A lone tyrosine is the only aromatic residue in the site considered here, a patch of helix and loop on an HTH luxR-type domain-containing protein from an unclassified Saccharothrix. The binder was a nanobody, and both chains are numbered sequentially. All structures were computed, and each outcome reflects how a modelled interface scored, with nothing measured.

Target sequence: MIAETAGTGSHENAPEDAKSPALSQREEQVLRHVARGLTHGQIARILGISQHTVDTYIKRIRTKMTLGNKAELTRAALEYEAALT

Starting nanobody: QVQLQESGGGLVQAGGSLTLSCAVSGLTSRIFDMGWFRQAPGKEREFVAAIAGIGGNTYYTDSVKGRFTISRDNAKNTVFLQMNSLKPEDTAVYYCAASRRILGIYGYEEDLYDYWGQGTQVTVSS

Predicted complex (target, then binder):
């Protein structure tokens, strides 16, 4: 699903939390679980959603935060968790 | 309560340089992304640059790429805008802005920022 984006000519289809251009609450939850070292399947189980949905959130996080690979995602997740404490 | 205070504005000749600073005070643990916007007389405020709070990625409007650099000193809760090769069209009031959310690539959207400074005037003479 393609979400609408902010600014000139923005807006695409997405789940409700993906309508916000900012990192959504659900995306933040997923990012925190990545920081804990959980697999996508483990995250899905904890959140009560499918692994496909977790994969979608991960893709959105990586896009929104300009994270080009898994190592960058992991580093960002750890940094985010540290910023919360 | 978060407060933003810009400094470093002034009069400079075309081709010159200025460094703007934005000091962040108050409940700063809730601030993630920060940016600079500017407003020339008679124009709408426009995006200049943003820096992500997580990961440190930077984003720029096209007209300033290669000339302006946004940076952050996390230890002092200060964001900077280094402006080089200034042009008369860079004349504007420059505003610092901060968000409680991770904006990333959407840092150009002013409606997503929660806190704003009072602005500092930059005037570039011919």
């Amino acid at each position: 699903m393609i979400a609408e984006t902010a600014g000139t000519g923005s807006h695409e289809n997405a789940p409700e939390d993906a309508k916000s251009p900012a990192l959504s609450q659900r995306e933040e939850q997923v990012l925190r679980h990545v920081a804990r070292g959980l697999t996508h399947g483990q995250i899905a189980r904890i959140l009560g959603i499918s692994q496909h949905t977790v994969d979608t959130y991960i893709k959105r996080i990586r896009t929104k935060m300009t994270l080009g690979n898994k190592a960058e995602l992991t580093r960002a997740a750890l940094e985010y968790e540290a910023a919360l404490t | 309560q978060v407060q933003l205070q810009e400094s470093g504005g002034g009069l400079v000749q075309a081709g010159g340089s200025l460094t703007l600073s934005c000091a962040v005070s108050g409940l700063t643990s809730r601030i993630f992304d920060m940016g600079w916007f500017r407003q020339a007389p008679g124009k709408e405020r426009e995006f200049v640059a943003a820096i992500a709070g997580i990961g440190g990625n930077t984003y720029y409007t096209d007209s300033v790429k290669g000339r302006f650099t946004i940076s952050r000193d996390n230890a002092k809760n200060t964001v900077f805008l280094q402006m080089n090769s200034l042009k008369p069209e860079d004349t504007a009031v420059y505003y610092c802005a901060a968000s409680r959310r991770i904006l990333g690539i959407y840092g150009y959207e002013e409606d997503l920022y929660d806190y704003w400074g009072q602005g500092t005037q930059v005037t570039v003479s011919s």

In the starting model, that tyrosine, target Y80, met nanobody residues F32, I54 and I102. CDR2 formed hydrogen bonds to target M65, T66 and E79, while CDR3 lay against target P21 to L23, T63 and K64. Each step mutated the working design, the best nanobody so far, and was compared with it.

Y59R+L103F was predicted to destabilize the complex severely. Y59, in CDR2, had hydrogen-bonded to target T66, whereas L103, in CDR3, only grazed target P21, A22 and K64. The variant could not be placed reliably, and this step alone did not separate the two mutations.

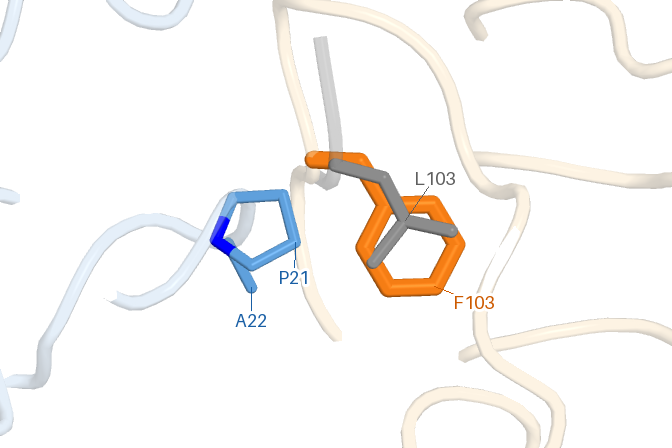
L103F near target P21 and A22, with the old side chain in gray, the new one in orange and target residues in blue. Each close-up shows one of several predicted models, with close polar atoms joined by dashes; only those that persist from model to model count as bonds in the text.

With G55S, the modelled interaction became much weaker. The backbone of this CDR2 glycine had hydrogen-bonded to target E79, and the serine variant had no dependable binding mode. The position may require a backbone shape, or a closeness of approach, that only glycine allows.

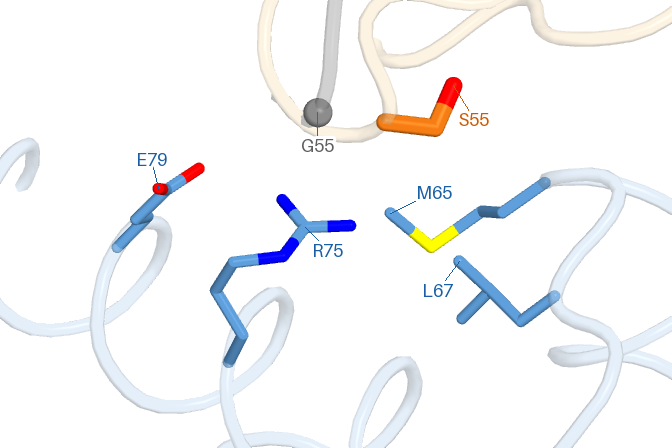
G55S with target M65, L67, R75 and E79.

F32L+Y59R scored far below the working design. It replaced the CDR1 ring resting on target Y80 together with the tyrosine bonded to target T66. No credible arrangement emerged, and either loss could have been responsible.

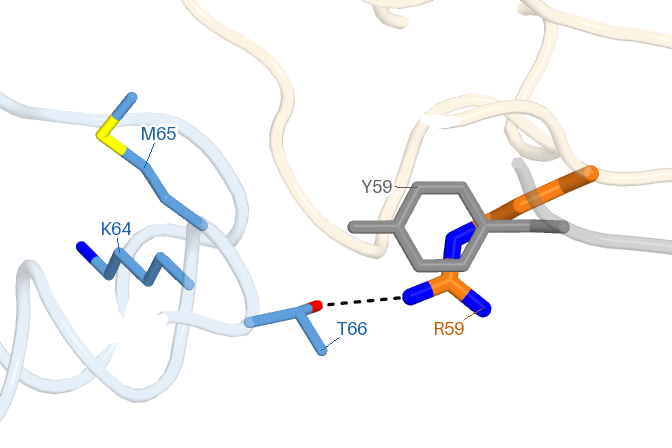
Y59R beside target K64, M65 and T66.

I105G greatly weakened the modelled interaction, leaving the nanobody's position uncertain. In CDR3, I105 had leaned on target T63 and K64 and shared a backbone hydrogen bond with K64. Glycine could still form that bond in principle, but it probably removed useful contact and made the loop too flexible.

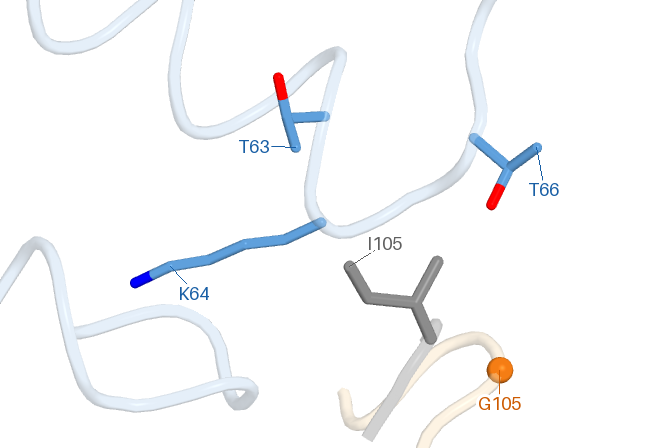
I105G next to target T63, K64 and T66.

I105K was predicted to stabilize the complex and became the working design. Lysine kept the contact with target T63 and the backbone bond to K64, although it no longer packed against K64, and nanobody N57 stopped packing against target T66. These losses do not explain the gain. A long chain with a charged tip may simply suit this polar surface better than isoleucine.

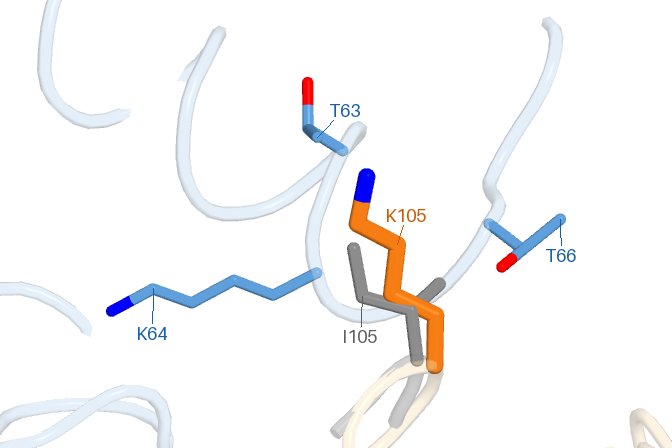
I105K alongside target T63, K64 and T66.

L103F, now alone, scored above the working design and was carried forward. Like leucine in this background, phenylalanine touched target A22, and nanobody Y106 regained a contact with target K64 seen in the starting model. The larger ring may have helped seat CDR3. The result also pointed to Y59R as the likelier liability in the first step, though the background differed.

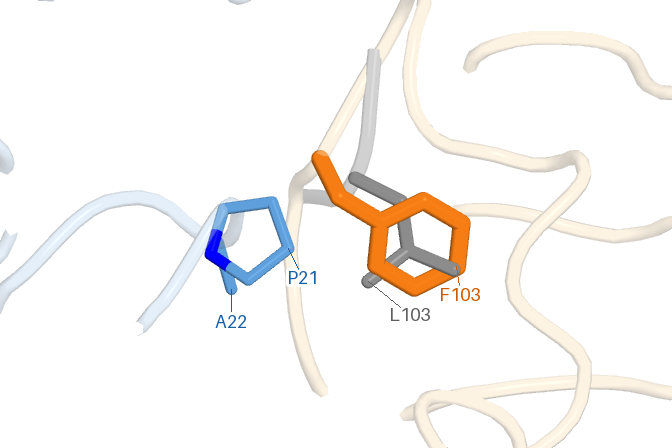
L103F by target P21 and A22.

Y106W was predicted to be strongly destabilizing. The CDR3 tyrosine had spanned target P21 and K64, but tryptophan reached only P21. The hydrogen bonds from nanobody Y59 to target T66 and from nanobody K105 to target K64 disappeared, and a new salt bridge between nanobody R30 and target E28 did not compensate. The bulkier ring seems to have shifted the interface.

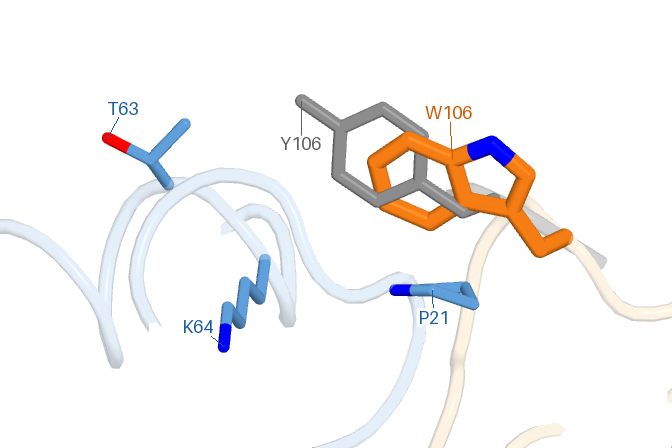
Y106W with target P21, T63 and K64.

After I54E+F103Y, the modelled interaction was far weaker and no trustworthy placement remained. I54, in CDR2, had nestled among target M65, A76, E79 and Y80, so glutamate would put a negative charge in a largely nonpolar spot next to another acid. That is a plausible cause, but the hydroxyl added at position 103, beside target A22, cannot be excluded.

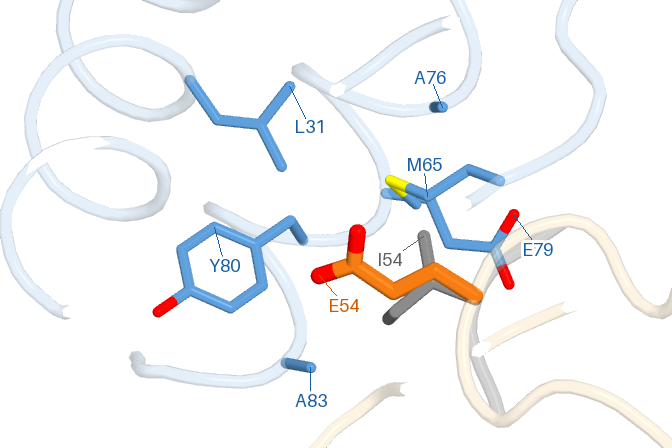
I54E, overlaid on the earlier design's pose, among target M65, A76, E79 and Y80.

G104H scored well below the working design, by a large margin. This CDR3 glycine had only brushed target K64, and histidine made a new contact with target M65. However, nanobody N57 lost its hydrogen bonds to the backbone of target M65 and T66, and Y59 lost its bond to T66. The added bulk apparently pushed CDR2 away from its partners.

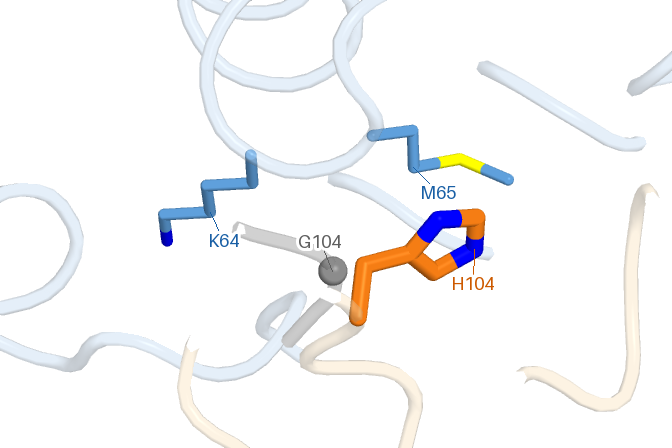
G104H near target K64 and M65.

G53S left the modelled interaction essentially unchanged and was not retained. Glycine at this CDR2 position had made only glancing contact with target E79, and serine made no persistent contact at all. Unlike position 55, it seemed to have room for a small side chain.

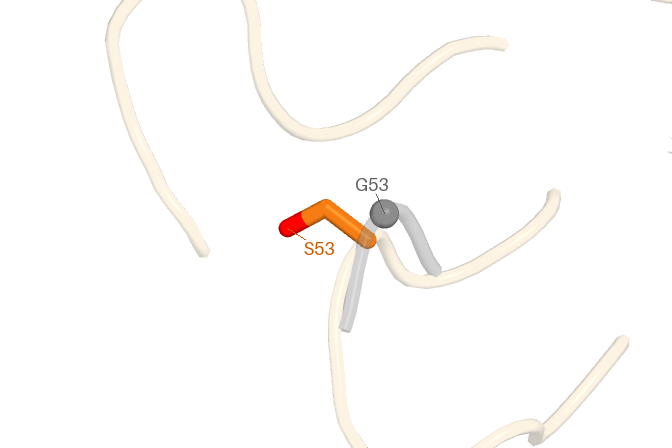
G53S, with no target residue close enough to be drawn.

Y106H sharply weakened the modelled interaction. Like tryptophan, histidine kept target P21 but lost K64, and the salt bridge from nanobody R30 to target E28 reappeared. Backbone-directed hydrogen bonds were lost from nanobody N57 to target M65 and T66, and from K105 to K64. Since a smaller ring also did poorly, the particular shape of tyrosine, or its hydroxyl, probably mattered more than bulk alone.

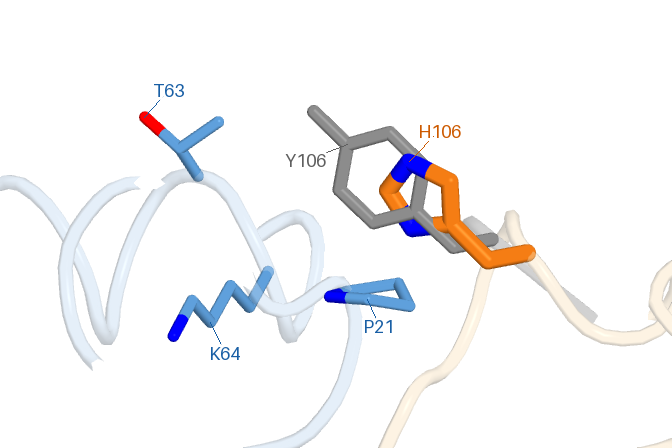
Y106H beside target P21, T63 and K64.

G55S, repeated with K105 and F103 in place, again scored far below the working design and gave no reliable binding mode. The CDR3 mutations had evidently not relieved the need for glycine where the backbone met target E79.

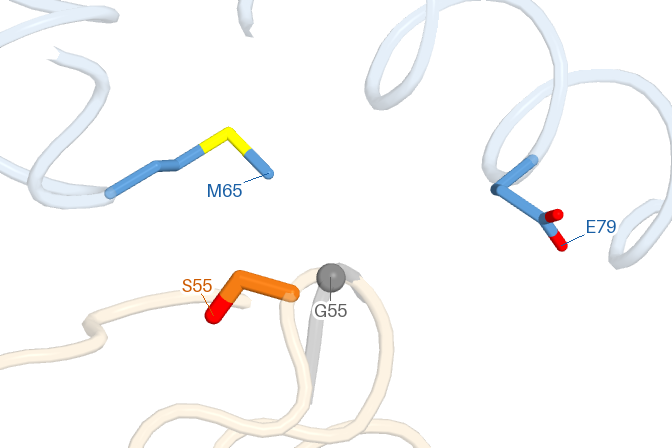
G55S next to target M65 and E79.

F32L+R101I was predicted to destabilize the complex markedly. F32 had contacted target Y80, and R101, in CDR3, had rested against target A22, but the variant's orientation was unresolved. Both pairs containing F32L had now fared badly, which suggested a role for the aromatic ring without isolating it.

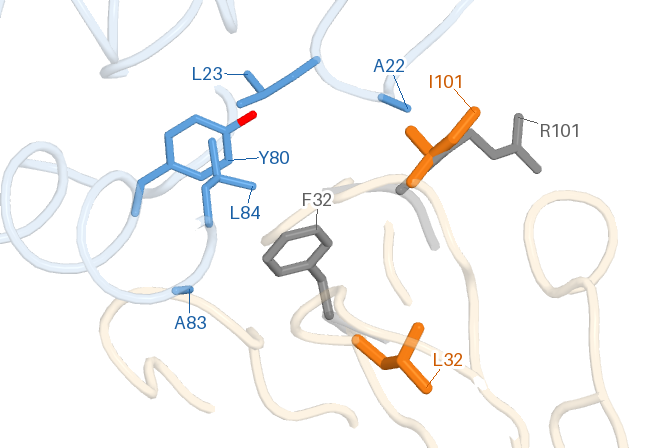
R101I and F32L, overlaid on the earlier design's pose, with target A22, L23, Y80, A83 and L84.

With I54V+K105R the modelled interaction grew stronger, and this variant became the working design. Valine gave up target A76 but kept M65, E79 and Y80. Arginine preserved the T63 contact and the backbone bond to target K64, and restored packing against K64. Nanobody F32 also reached target A83. A smaller residue at 54 may have allowed a closer fit, and a longer one at 105 more contact, but neither was tested alone.

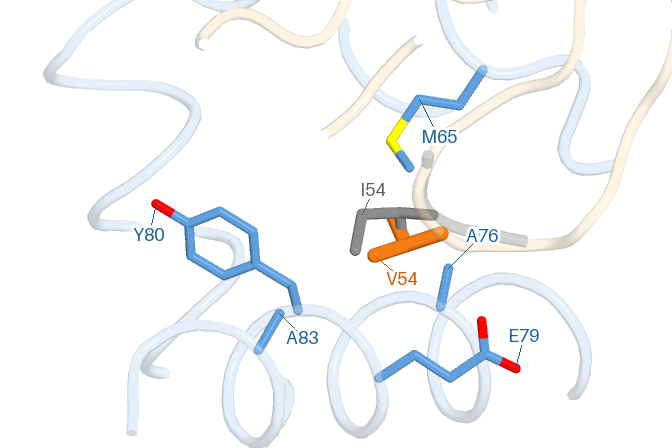
I54V among target M65, A76, E79, Y80 and A83.

Y106M scored far lower than the working design, and the nanobody could no longer be positioned with confidence. Methionine is hydrophobic but lacks the flat ring and hydroxyl of the residue that had bridged target P21 and K64. Together with the tryptophan and histidine variants, this suggested a specific preference for tyrosine.

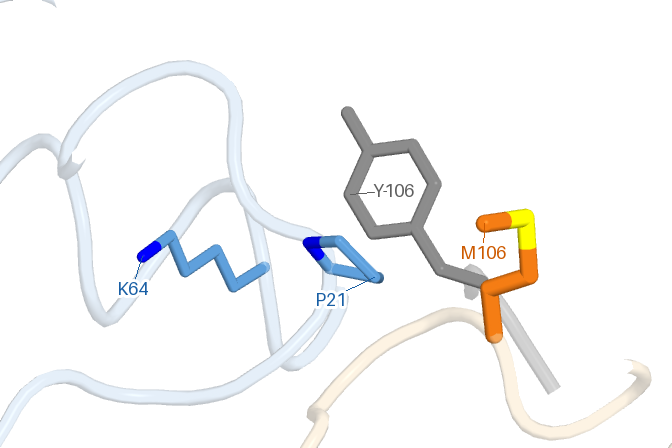
Y106M with target P21 and K64.

L112F made the modelled interaction much weaker. The CDR3 leucine had sat against target P21, and the variant yielded no dependable structure of the complex. A rigid ring may have crowded the proline or disturbed the loop, though there were no reliable contacts to confirm this.

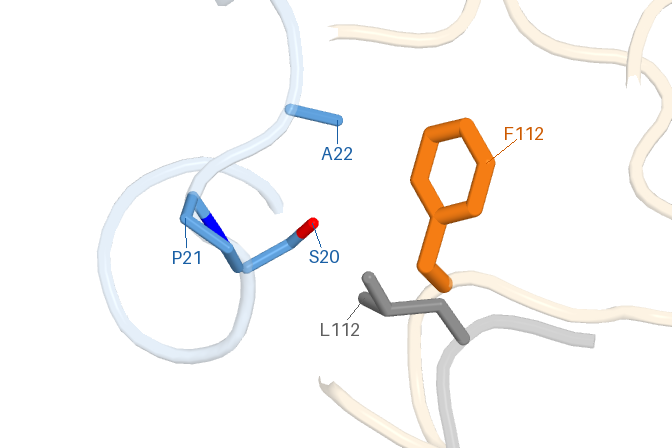
L112F near target S20, P21 and A22.

Y59R+R105K was predicted to destabilize the complex heavily, again without a credible placement. Y59 had both hydrogen-bonded to and packed against target T66, while R105 had engaged target T63 and K64. Lysine had served well at 105 earlier, and every variant containing Y59R had scored poorly, so the loss of tyrosine was the more probable cause.

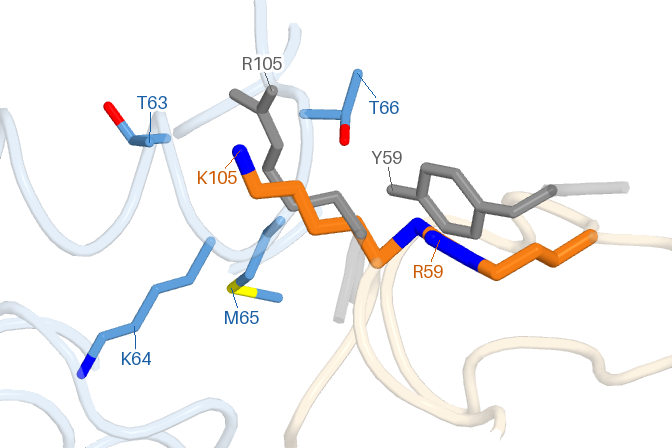
R105K and Y59R alongside target T63, K64, M65 and T66.

The best design overall carried I54V+L103F+I105R relative to the start. It scored far above the starting nanobody, and its interface was predicted with moderate confidence.

Final nanobody: QVQLQESGGGLVQAGGSLTLSCAVSGLTSRIFDMGWFRQAPGKEREFVAAIAGVGGNTYYTDSVKGRFTISRDNAKNTVFLQMNSLKPEDTAVYYCAASRRIFGRYGYEEDLYDYWGQGTQVTVSS

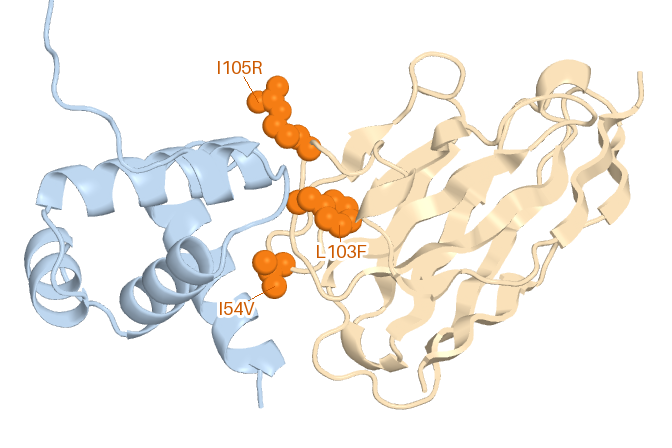
The whole final complex, with the target in pale blue, the nanobody in pale orange and the side chains that differ from the start as orange spheres.

The predictions favored a binder that covered target M65 and Y80 with nonpolar side chains: valine or isoleucine at 54, I102, which also bonded to the backbone of target L23, and probably an aromatic residue at 32. Along target T63 to T66, they favored a long basic residue at 105, with its backbone bonded to K64, and the hydrogen bonds of N57 and Y59. Around target P21 and A22, the preferred binder residues were phenylalanine at 103, leucine at 112 and tyrosine at 106, which also reached target K64, with R101 retained.

The models argued against serine in place of G55, bulk at G104, glycine at 105, phenylalanine at 112 and every tested replacement of Y106. Arginine at 59, glutamate at 54 and leucine at 32 also appeared unfavorable, although each was seen only alongside another mutation.